Scientist: How does a small helical binder grip a site where hydrophobic helix faces lie beside a polar strand edge and several charged side chains? The target is SecB, a protein-export chaperone from Gammaproteobacteria, and the binder has 69 residues.

Target sequence: MADEPQPQDEPQDAQQQQEVQFNVQRIYTKDISFETPNSPSAFQKEWKPEIKLDIDTRTQELSANLFEVTLSVTVTATNDGDTAFLCEVQQAGIFAIGEMPANNKAHMLGSYCPNLLFPYARETVSNLVNRGTFPVLNLAPVNFDAIFTQYVQKRQEEAAKQALESDDNAPPKLDS

Starting binder: DRLREMKEEAMDRFFQRAAEIPDDDIEKAERFFNIGVNLNLYYENGPQSSEPPEEFFAKLDERMEEVLQ

Predicted structure:
Amino acid sequence: MADEPQPQDEPQDAQQQQEVQFNVQRIYTKDISFETPNSPSAFQKEWKPEIKLDIDTRTQELSANLFEVTLSVTVTATNDGDTAFLCEVQQAGIFAIGEMPANNKAHMLGSYCPNLLFPYARETVSNLVNRGTFPVLNLAPVNFDAIFTQYVQKRQEEAAKQALESDDNAPPKLDS
Amino acid sequence: DRLREMKEEAMDRFFQRAAEIPDDDIEKAERFFNIGVNLNLYYENGPQSSEPPEEFFAKLDERMEEVLQ
């Protein structure tokens, strides 16, 4: 006896293989700022800088399924109490992202796209610092995916915990 | 060392509060995620230890509160 045939009445959601419609349409530098406010006297000091780095990512929907992602990298080098250089690079890209679950889209916009942009911004920072004749600055790679994966994992763990608590009858809240 | 332990605590605080971001608020999630990226940059690029630890955690907590509001 048999092989039980699968009942055809099962919902047809088993496919969902979204047609991956991810396309990088353009990558461009949106803004560059570089200042060396204490040159030339800065060149006579021993180079023991304090480096402050800041990254900011912004997403703007341009039209349906079309997004600009901007990665802003700001670097401030302070040496012996004085600013040696200030550097800001805004690296952007235009990405076509087709329909996909919200979490997947968030991953593309929040991790994958910035990860694509970062090498361009890193190279620009290194070039600007070199043009100021300061010792080379090569930003360490950023593992956006590892951070994003842990972020999502922690959110899922908390959501699962809250679901169990809700299933356990939320305490009656008084209405007075 | 001590700075590394503090960075690990900072990342733990960050991940613990990540659950407070609603799944459907992409803008808030993006802003909060940027905090985690900057924490990682602070660790990986060897920040100079000029900032007192108390001040570092106060700034971190303040930035997280700003986003979570």
């Amino acid at each position: 006896m048999a092989d039980e045939p699968q009942p055809q009445d099962e919902p047809q959601d088993a496919q969902q293989q979204q047609e991956v419609q991810f396309n990088v349409q353009r990558i461009y530098t949106k803004d560059i700022s570089f200042e060396t406010p204490n040159s030339p006297s800065a060149f006579q000091k021993e180079w023991k800088p304090e480096i402050k780095l800041d990254i900011d990512t912004r997403t703007q929907e341009l039209s349906a399924n079309l997004f600009e992602v901007t990665l802003s990298v700001t670097v401030t080098a302070t040496n012996d109490g004085d600013t040696a250089f200030l550097c800001e690079v805004q690296q952007a890209g235009i990405f076509a992202i087709g329909e996909m679950p919200a979490n997947n889209k968030a991953h593309m916009l929040g991790s994958y796209c910035p990860n694509l942009l970062f090498p361009y911004a890193r190279e620009t920072v290194s070039n600007l610092v070199n043009r100021g004749t300061f010792p080379v600055l090569n930003l360490a790679p950023v593992n956006f995916d590892a951070i994003f994966t842990q972020y999502v994992q922690k959110r899922q763990e908390e959501a699962a915990k809250q679901a169990l608590e809700s299933d356990d009858n939320a305490p009656p809240k008084l209405d007075s | 060392d001590r700075l590394r332990e503090m960075k690990e605590e900072a990342m733990d605080r960050f991940f613990q509060r990540a659950a407070e971001i609603p799944d459907d608020d992409i803008e808030k999630a993006e802003r909060f995620f940027n905090i985690g990226v900057n924490l990682n940059l602070y660790y990986e690029n060897g920040p100079q230890s000029s900032e007192p630890p108390e001040e570092f955690f106060a700034k971190l907590d303040e930035r997280m509160e700003e986003v979570l509001q």

Colleague: It has to cover the nonpolar surfaces without leaving buried polar groups unpaired. All structures and outcomes here are computed, so even plausible effects remain unmeasured. Initially, the binder's first helix lies against the target helix bearing Tyr151 and Arg155, while its second reaches from there to the strand around target Ile55.

Scientist: What does F14L do in the binder's first helix?

Colleague: The mutant ranks lower than the starting design. Phe14 packs against target Tyr151, and with leucine no reliable pose emerges. A flat aromatic ring may suit that tyrosine better than a smaller, branched side chain.

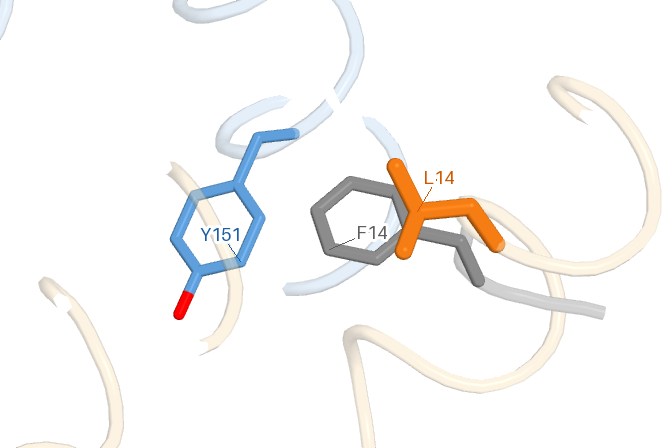
F14L beside target Tyr151, with the old side chain gray, the new one orange and target residues blue. The close-ups each come from a single predicted structure, whose polar contacts are dashed; only those that persist from model to model count as bonds in the text.

Scientist: And A18Q, a turn further along?

Colleague: It is predicted to weaken binding greatly. Ala18 rests on target Tyr151, and its backbone hydrogen-bonds to target Arg155. The mutant's placement is uncertain, but I infer that this close approach leaves too little room for glutamine.

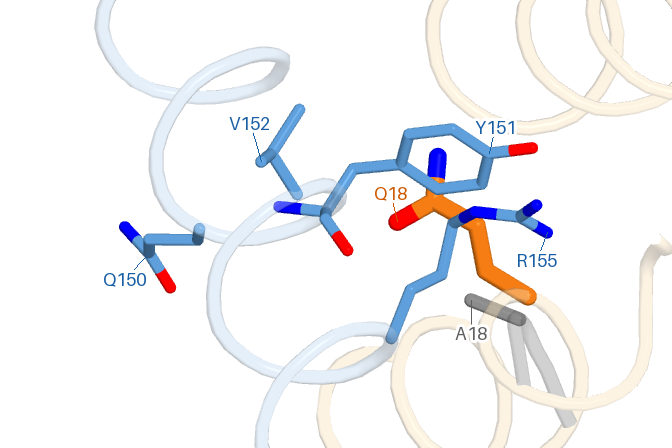
A18Q laid onto the earlier design's pose, near target Gln150, Tyr151, Val152 and Arg155.

Scientist: What about A18G?

Colleague: That ranks lower, again without a dependable pose. Glycine removes the methyl group that touches target Tyr151 and tends to destabilize helices. Together, the two mutants suggest a spot that needs a small side chain.

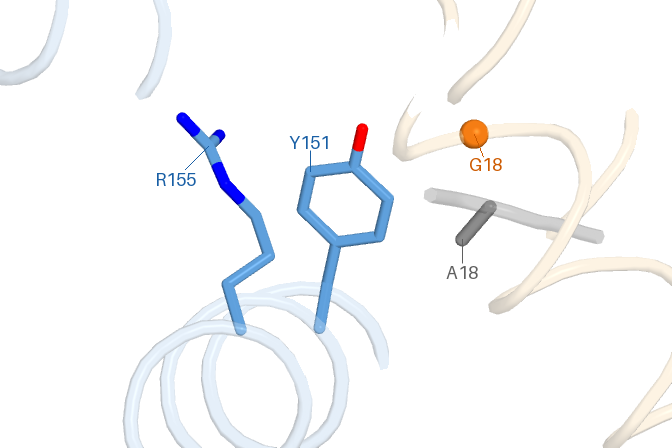
A18G with target Tyr151 and Arg155.

Scientist: How does E30Q with F32L fare, in the second helix?

Colleague: The rank is essentially unchanged. Glu30 lies against target Arg58 and hydrogen-bonds to Thr59, whereas Gln30 only grazes Thr59. Leu32 likewise keeps little of Phe32's contact with target Tyr151. Gains elsewhere, including a backbone hydrogen bond from binder Gln48 to target Ile51, may compensate. The starting design remains the running best.

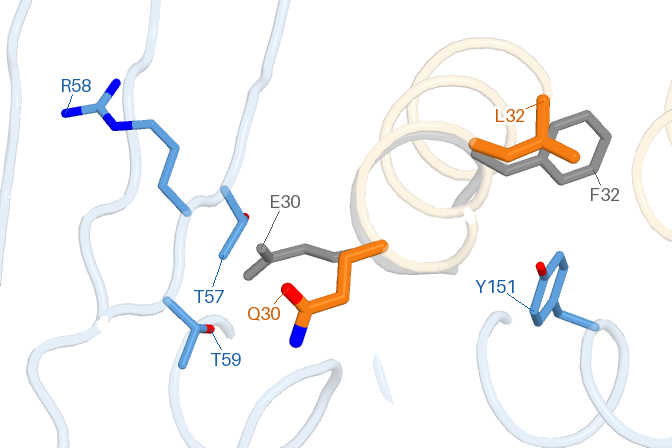
E30Q and F32L with target Thr57, Arg58, Thr59 and Tyr151.

Scientist: Next is P22Q, in the loop between those helices.

Colleague: It is predicted to impair binding. Pro22 hardly reaches target Arg155, and the mutant cannot be placed with confidence, so contacts don't explain this. Perhaps proline's rigidity positions its neighbours: Ile21 hydrogen-bonds to Arg155 through its backbone, and Asp23 forms a salt bridge with it.

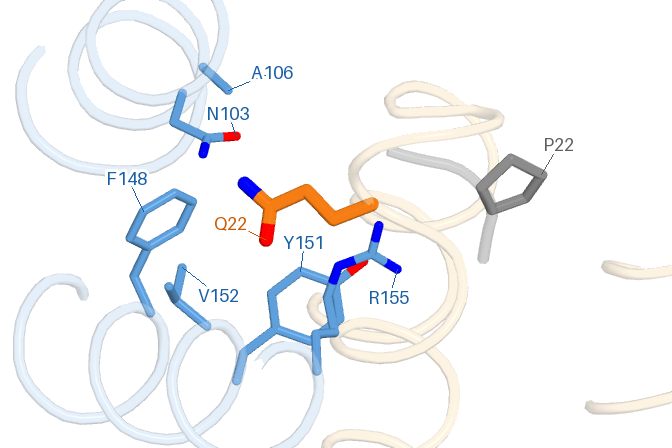
P22Q laid onto the earlier design's pose, near target Ala106, Phe148, Tyr151 and Arg155.

Scientist: Suppose F15M and A18S go in together?

Colleague: The double mutant ranks lower, and its binding mode is unresolved. Phe15 normally lies against target Gln150, Tyr151 and Lys154. Methionine gives up that ring, while serine brings a hydroxyl to Ala18's close contact with Tyr151. Either could be responsible.

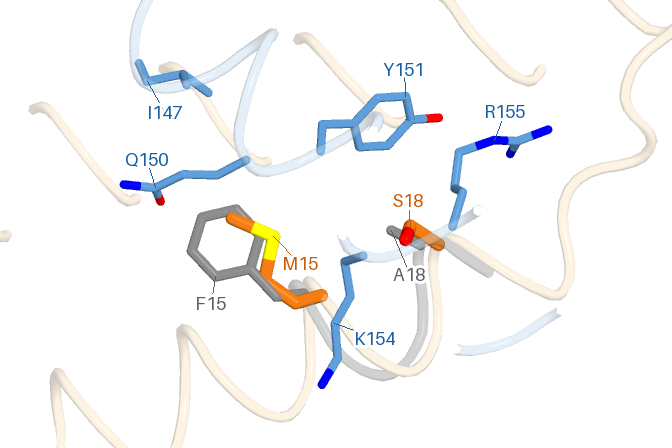
F15M and A18S with target Gln150, Tyr151, Lys154 and Arg155.

Scientist: And I21V, in the loop, with N38R in the second helix?

Colleague: Together they are predicted to weaken binding. Ile21 packs against target Arg155, and Asn38 hydrogen-bonds to target Asp54 and the backbone of Ile55. No trustworthy pose shows what replaces this. Valine has less reach, and arginine may be too long to fit against the strand despite the nearby acid, but their effects can't be separated.

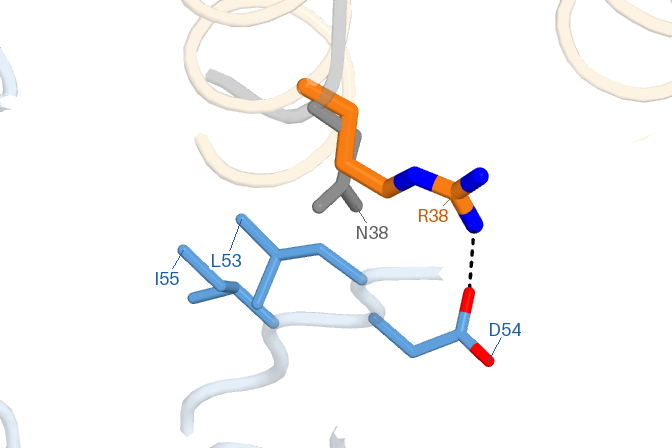
N38R with target Leu53, Asp54 and Ile55.

Scientist: What happens with F15Y?

Colleague: This mutant ranks far higher and becomes the running best. Tyr15 keeps the packing against target Tyr151 and Lys154 but leaves Gln150, and the pose shifts. Binder Ala18 now packs on target Arg155, Ala19 on Ala159 and Glu30 on Thr59, while binder Asn45 loses its hold on Leu53 and Ala140. Tyrosine's ring and polar tip plausibly suit a partly exposed spot beside a lysine. No hydrogen bond from the hydroxyl appears, though, so the benefit may come from how the whole binder settles.

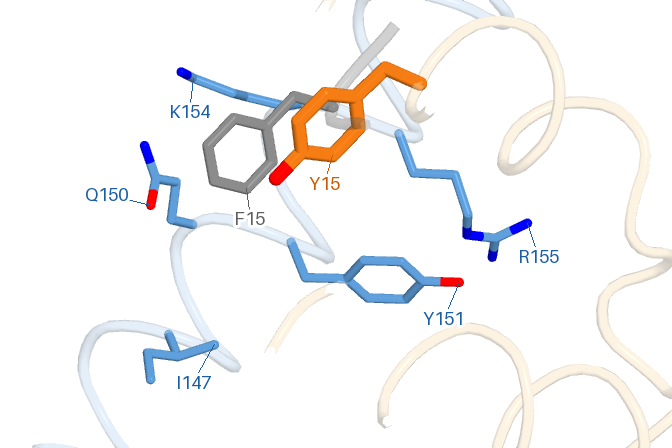
F15Y with target Gln150, Tyr151, Lys154 and Arg155.

Scientist: With Tyr15 in place, what do E30I and L41I do in the second helix?

Colleague: The pair is predicted to strengthen binding, and both carry into the new running best. Ile30 gives up glutamate's hydrogen bonds to target Thr59, but still packs against it and reaches Ala106, Leu109 and Gly110. Binder Ile26 also gains contact with target Ala102, Lys105 and Ala106. Ile41 touches target Ile55 and Val142, just as leucine does. Covering the largely nonpolar patch around Leu109 is an appealing explanation, though neither mutation is tested alone.

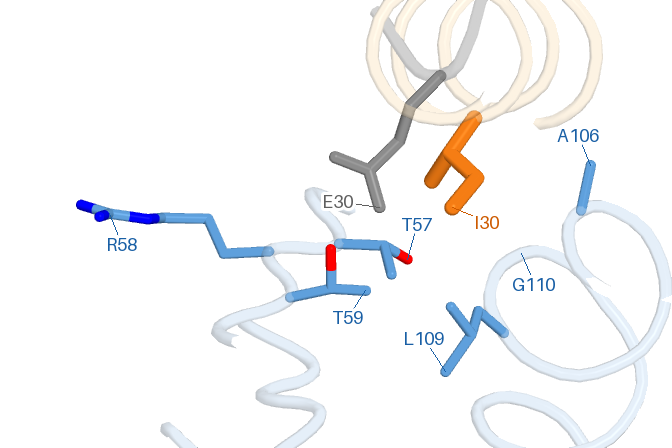
E30I with target Thr59, Ala106, Leu109 and Gly110.

Scientist: How about F33H, in the same helix?

Colleague: It ranks lower than the running best. Phe33 nestles among target Gly110, Ser111, Ile147, Phe148 and Tyr151. Histidine keeps several of those contacts and hydrogen-bonds to the backbones of Gly110 and Phe144, but loses Tyr151. Those bonds probably don't repay the cost of burying a smaller, polar ring in a mostly hydrophobic pocket.

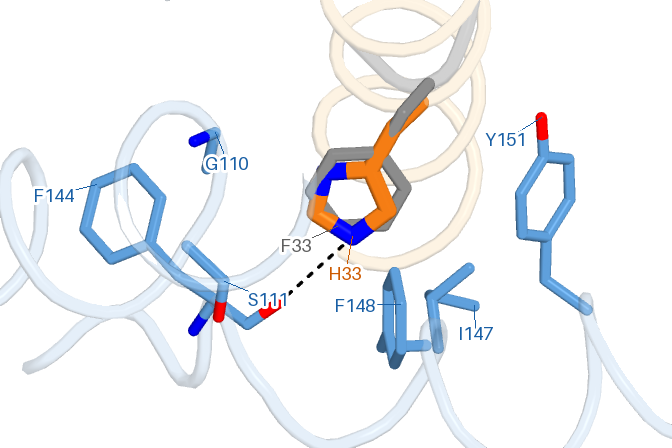
F33H with target Gly110, Ser111, Phe144, Ile147, Phe148 and Tyr151.

Scientist: What does Q48L do, in the loop after the second helix?

Colleague: Predicted binding stays about the same. Gln48 touches target Ala140, and leucine touches Leu139 instead. That looks like an even trade, so Gln48 stays.

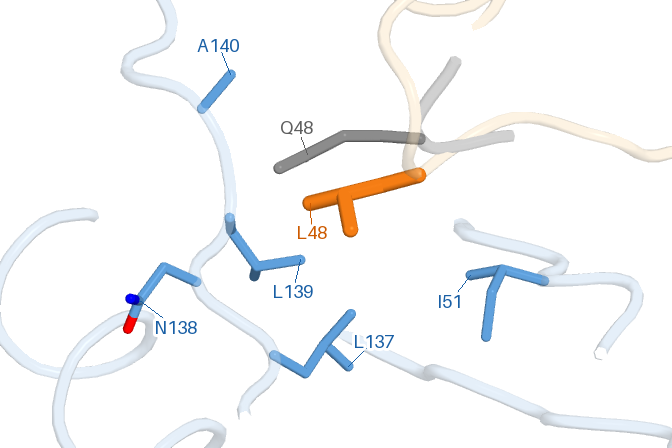
Q48L with target Ile51, Leu139 and Ala140.

Scientist: And S50K, in that loop too?

Colleague: The rank hardly moves, and the mutation isn't kept. Both residues pack against target Glu50 and pair backbone to backbone with Ile51. Lysine loses serine's additional hydrogen bond to the Ile51 backbone and forms no salt bridge with Glu50. The main chain, common to both, seems to do most of the work.

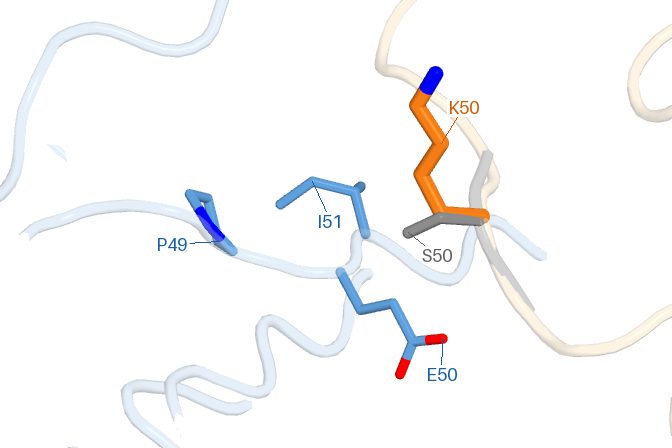
S50K with target Pro49, Glu50 and Ile51.

Scientist: Back in the second helix, what comes of N38H?

Colleague: The prediction is that it impairs binding. In the running best, Asn38 packs against target Ile55 and hydrogen-bonds to its backbone. His38 leaves Ile55, bonding instead to Asp54 and the Leu53 backbone. Since the mutant containing Arg38 also ranks lower, I suspect a compact amide fits this strand edge better than bulkier polar groups.

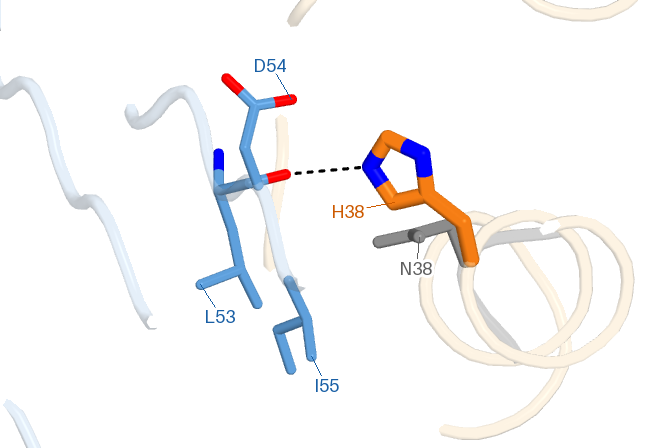
N38H with target Leu53, Asp54 and Ile55.

Scientist: And N34H, one turn earlier?

Colleague: It ranks about level with the running best. Asn34 hydrogen-bonds to target Asp56 and the backbones of Ile55 and Thr57. Histidine bonds to Thr57 and the Gly110 backbone, and packs against Thr57, Pro114 and Phe144. The new contacts apparently balance the old, and Asn34 is retained.

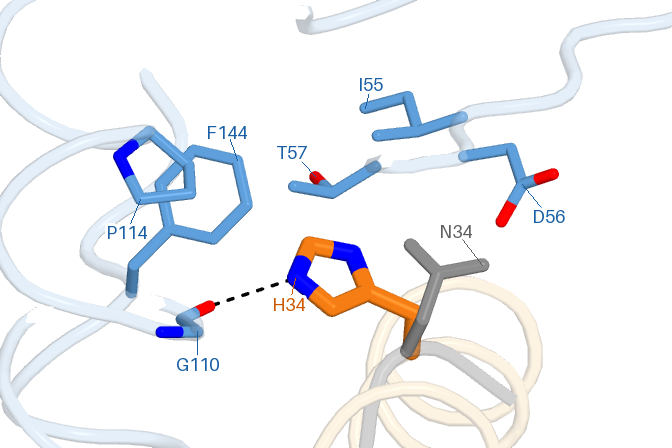
N34H with target Ile55, Asp56, Thr57, Gly110, Pro114 and Phe144.

Scientist: What about I30F?

Colleague: There is no clear change in predicted binding, so Ile30 stays. Phenylalanine keeps target Thr59, Leu109 and Gly110 and exchanges Ala106 for Thr57, while binder Ile26 loses target Ala102 and Lys105. The patch seems to accept either hydrophobic shape, with no net reward for extra bulk.

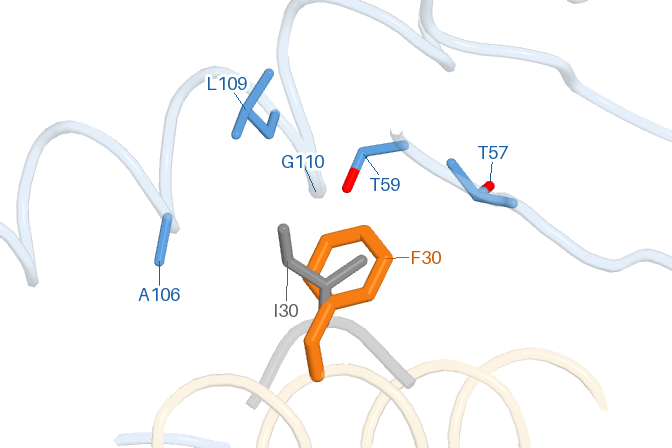
I30F with target Thr57, Thr59, Ala106, Leu109 and Gly110.

Scientist: Which design comes out best overall?

Colleague: The one carrying F15Y, E30I and L41I. It ranks far higher than the start, and its interface is predicted with confidence.

Final binder: DRLREMKEEAMDRFYQRAAEIPDDDIEKAIRFFNIGVNLNIYYENGPQSSEPPEEFFAKLDERMEEVLQ

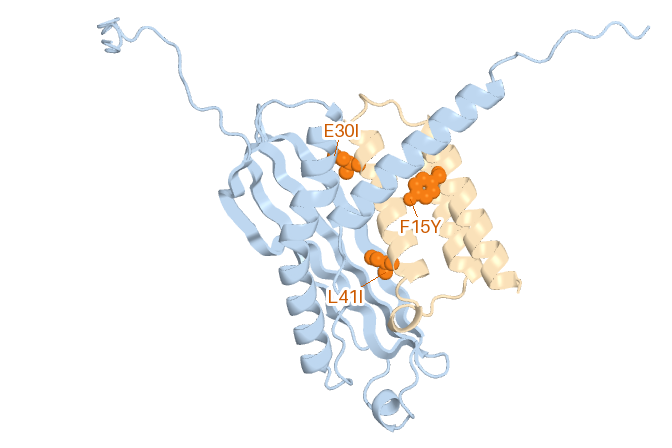
The final complex, with the target pale blue, the binder pale orange and side chains that differ from the start as orange spheres.

Scientist: So what does this target want from a binder?

Colleague: The predictions favor a close, aromatic fit around target Tyr151, using binder Phe14, Tyr15 and Phe33, with a small alanine at 18. Binder Ile21 and Asp23 engage target Arg155, with proline preferred between them. Binder Ile26 and a hydrophobic residue at 30 cover the target helix around Ala106, while Val37 meets target Phe144 and Ile41 meets Ile55 and Val142. Along the strand edge, the predictions favor asparagine at binder position 38 and accept asparagine or histidine at 34.

They argue against enlarging or removing the side chain at 18, replacing the ring at 14 with leucine, or putting histidine at 33 or 38. Added hydrophobicity at 48 and positive charge at 50 bring no predicted gain.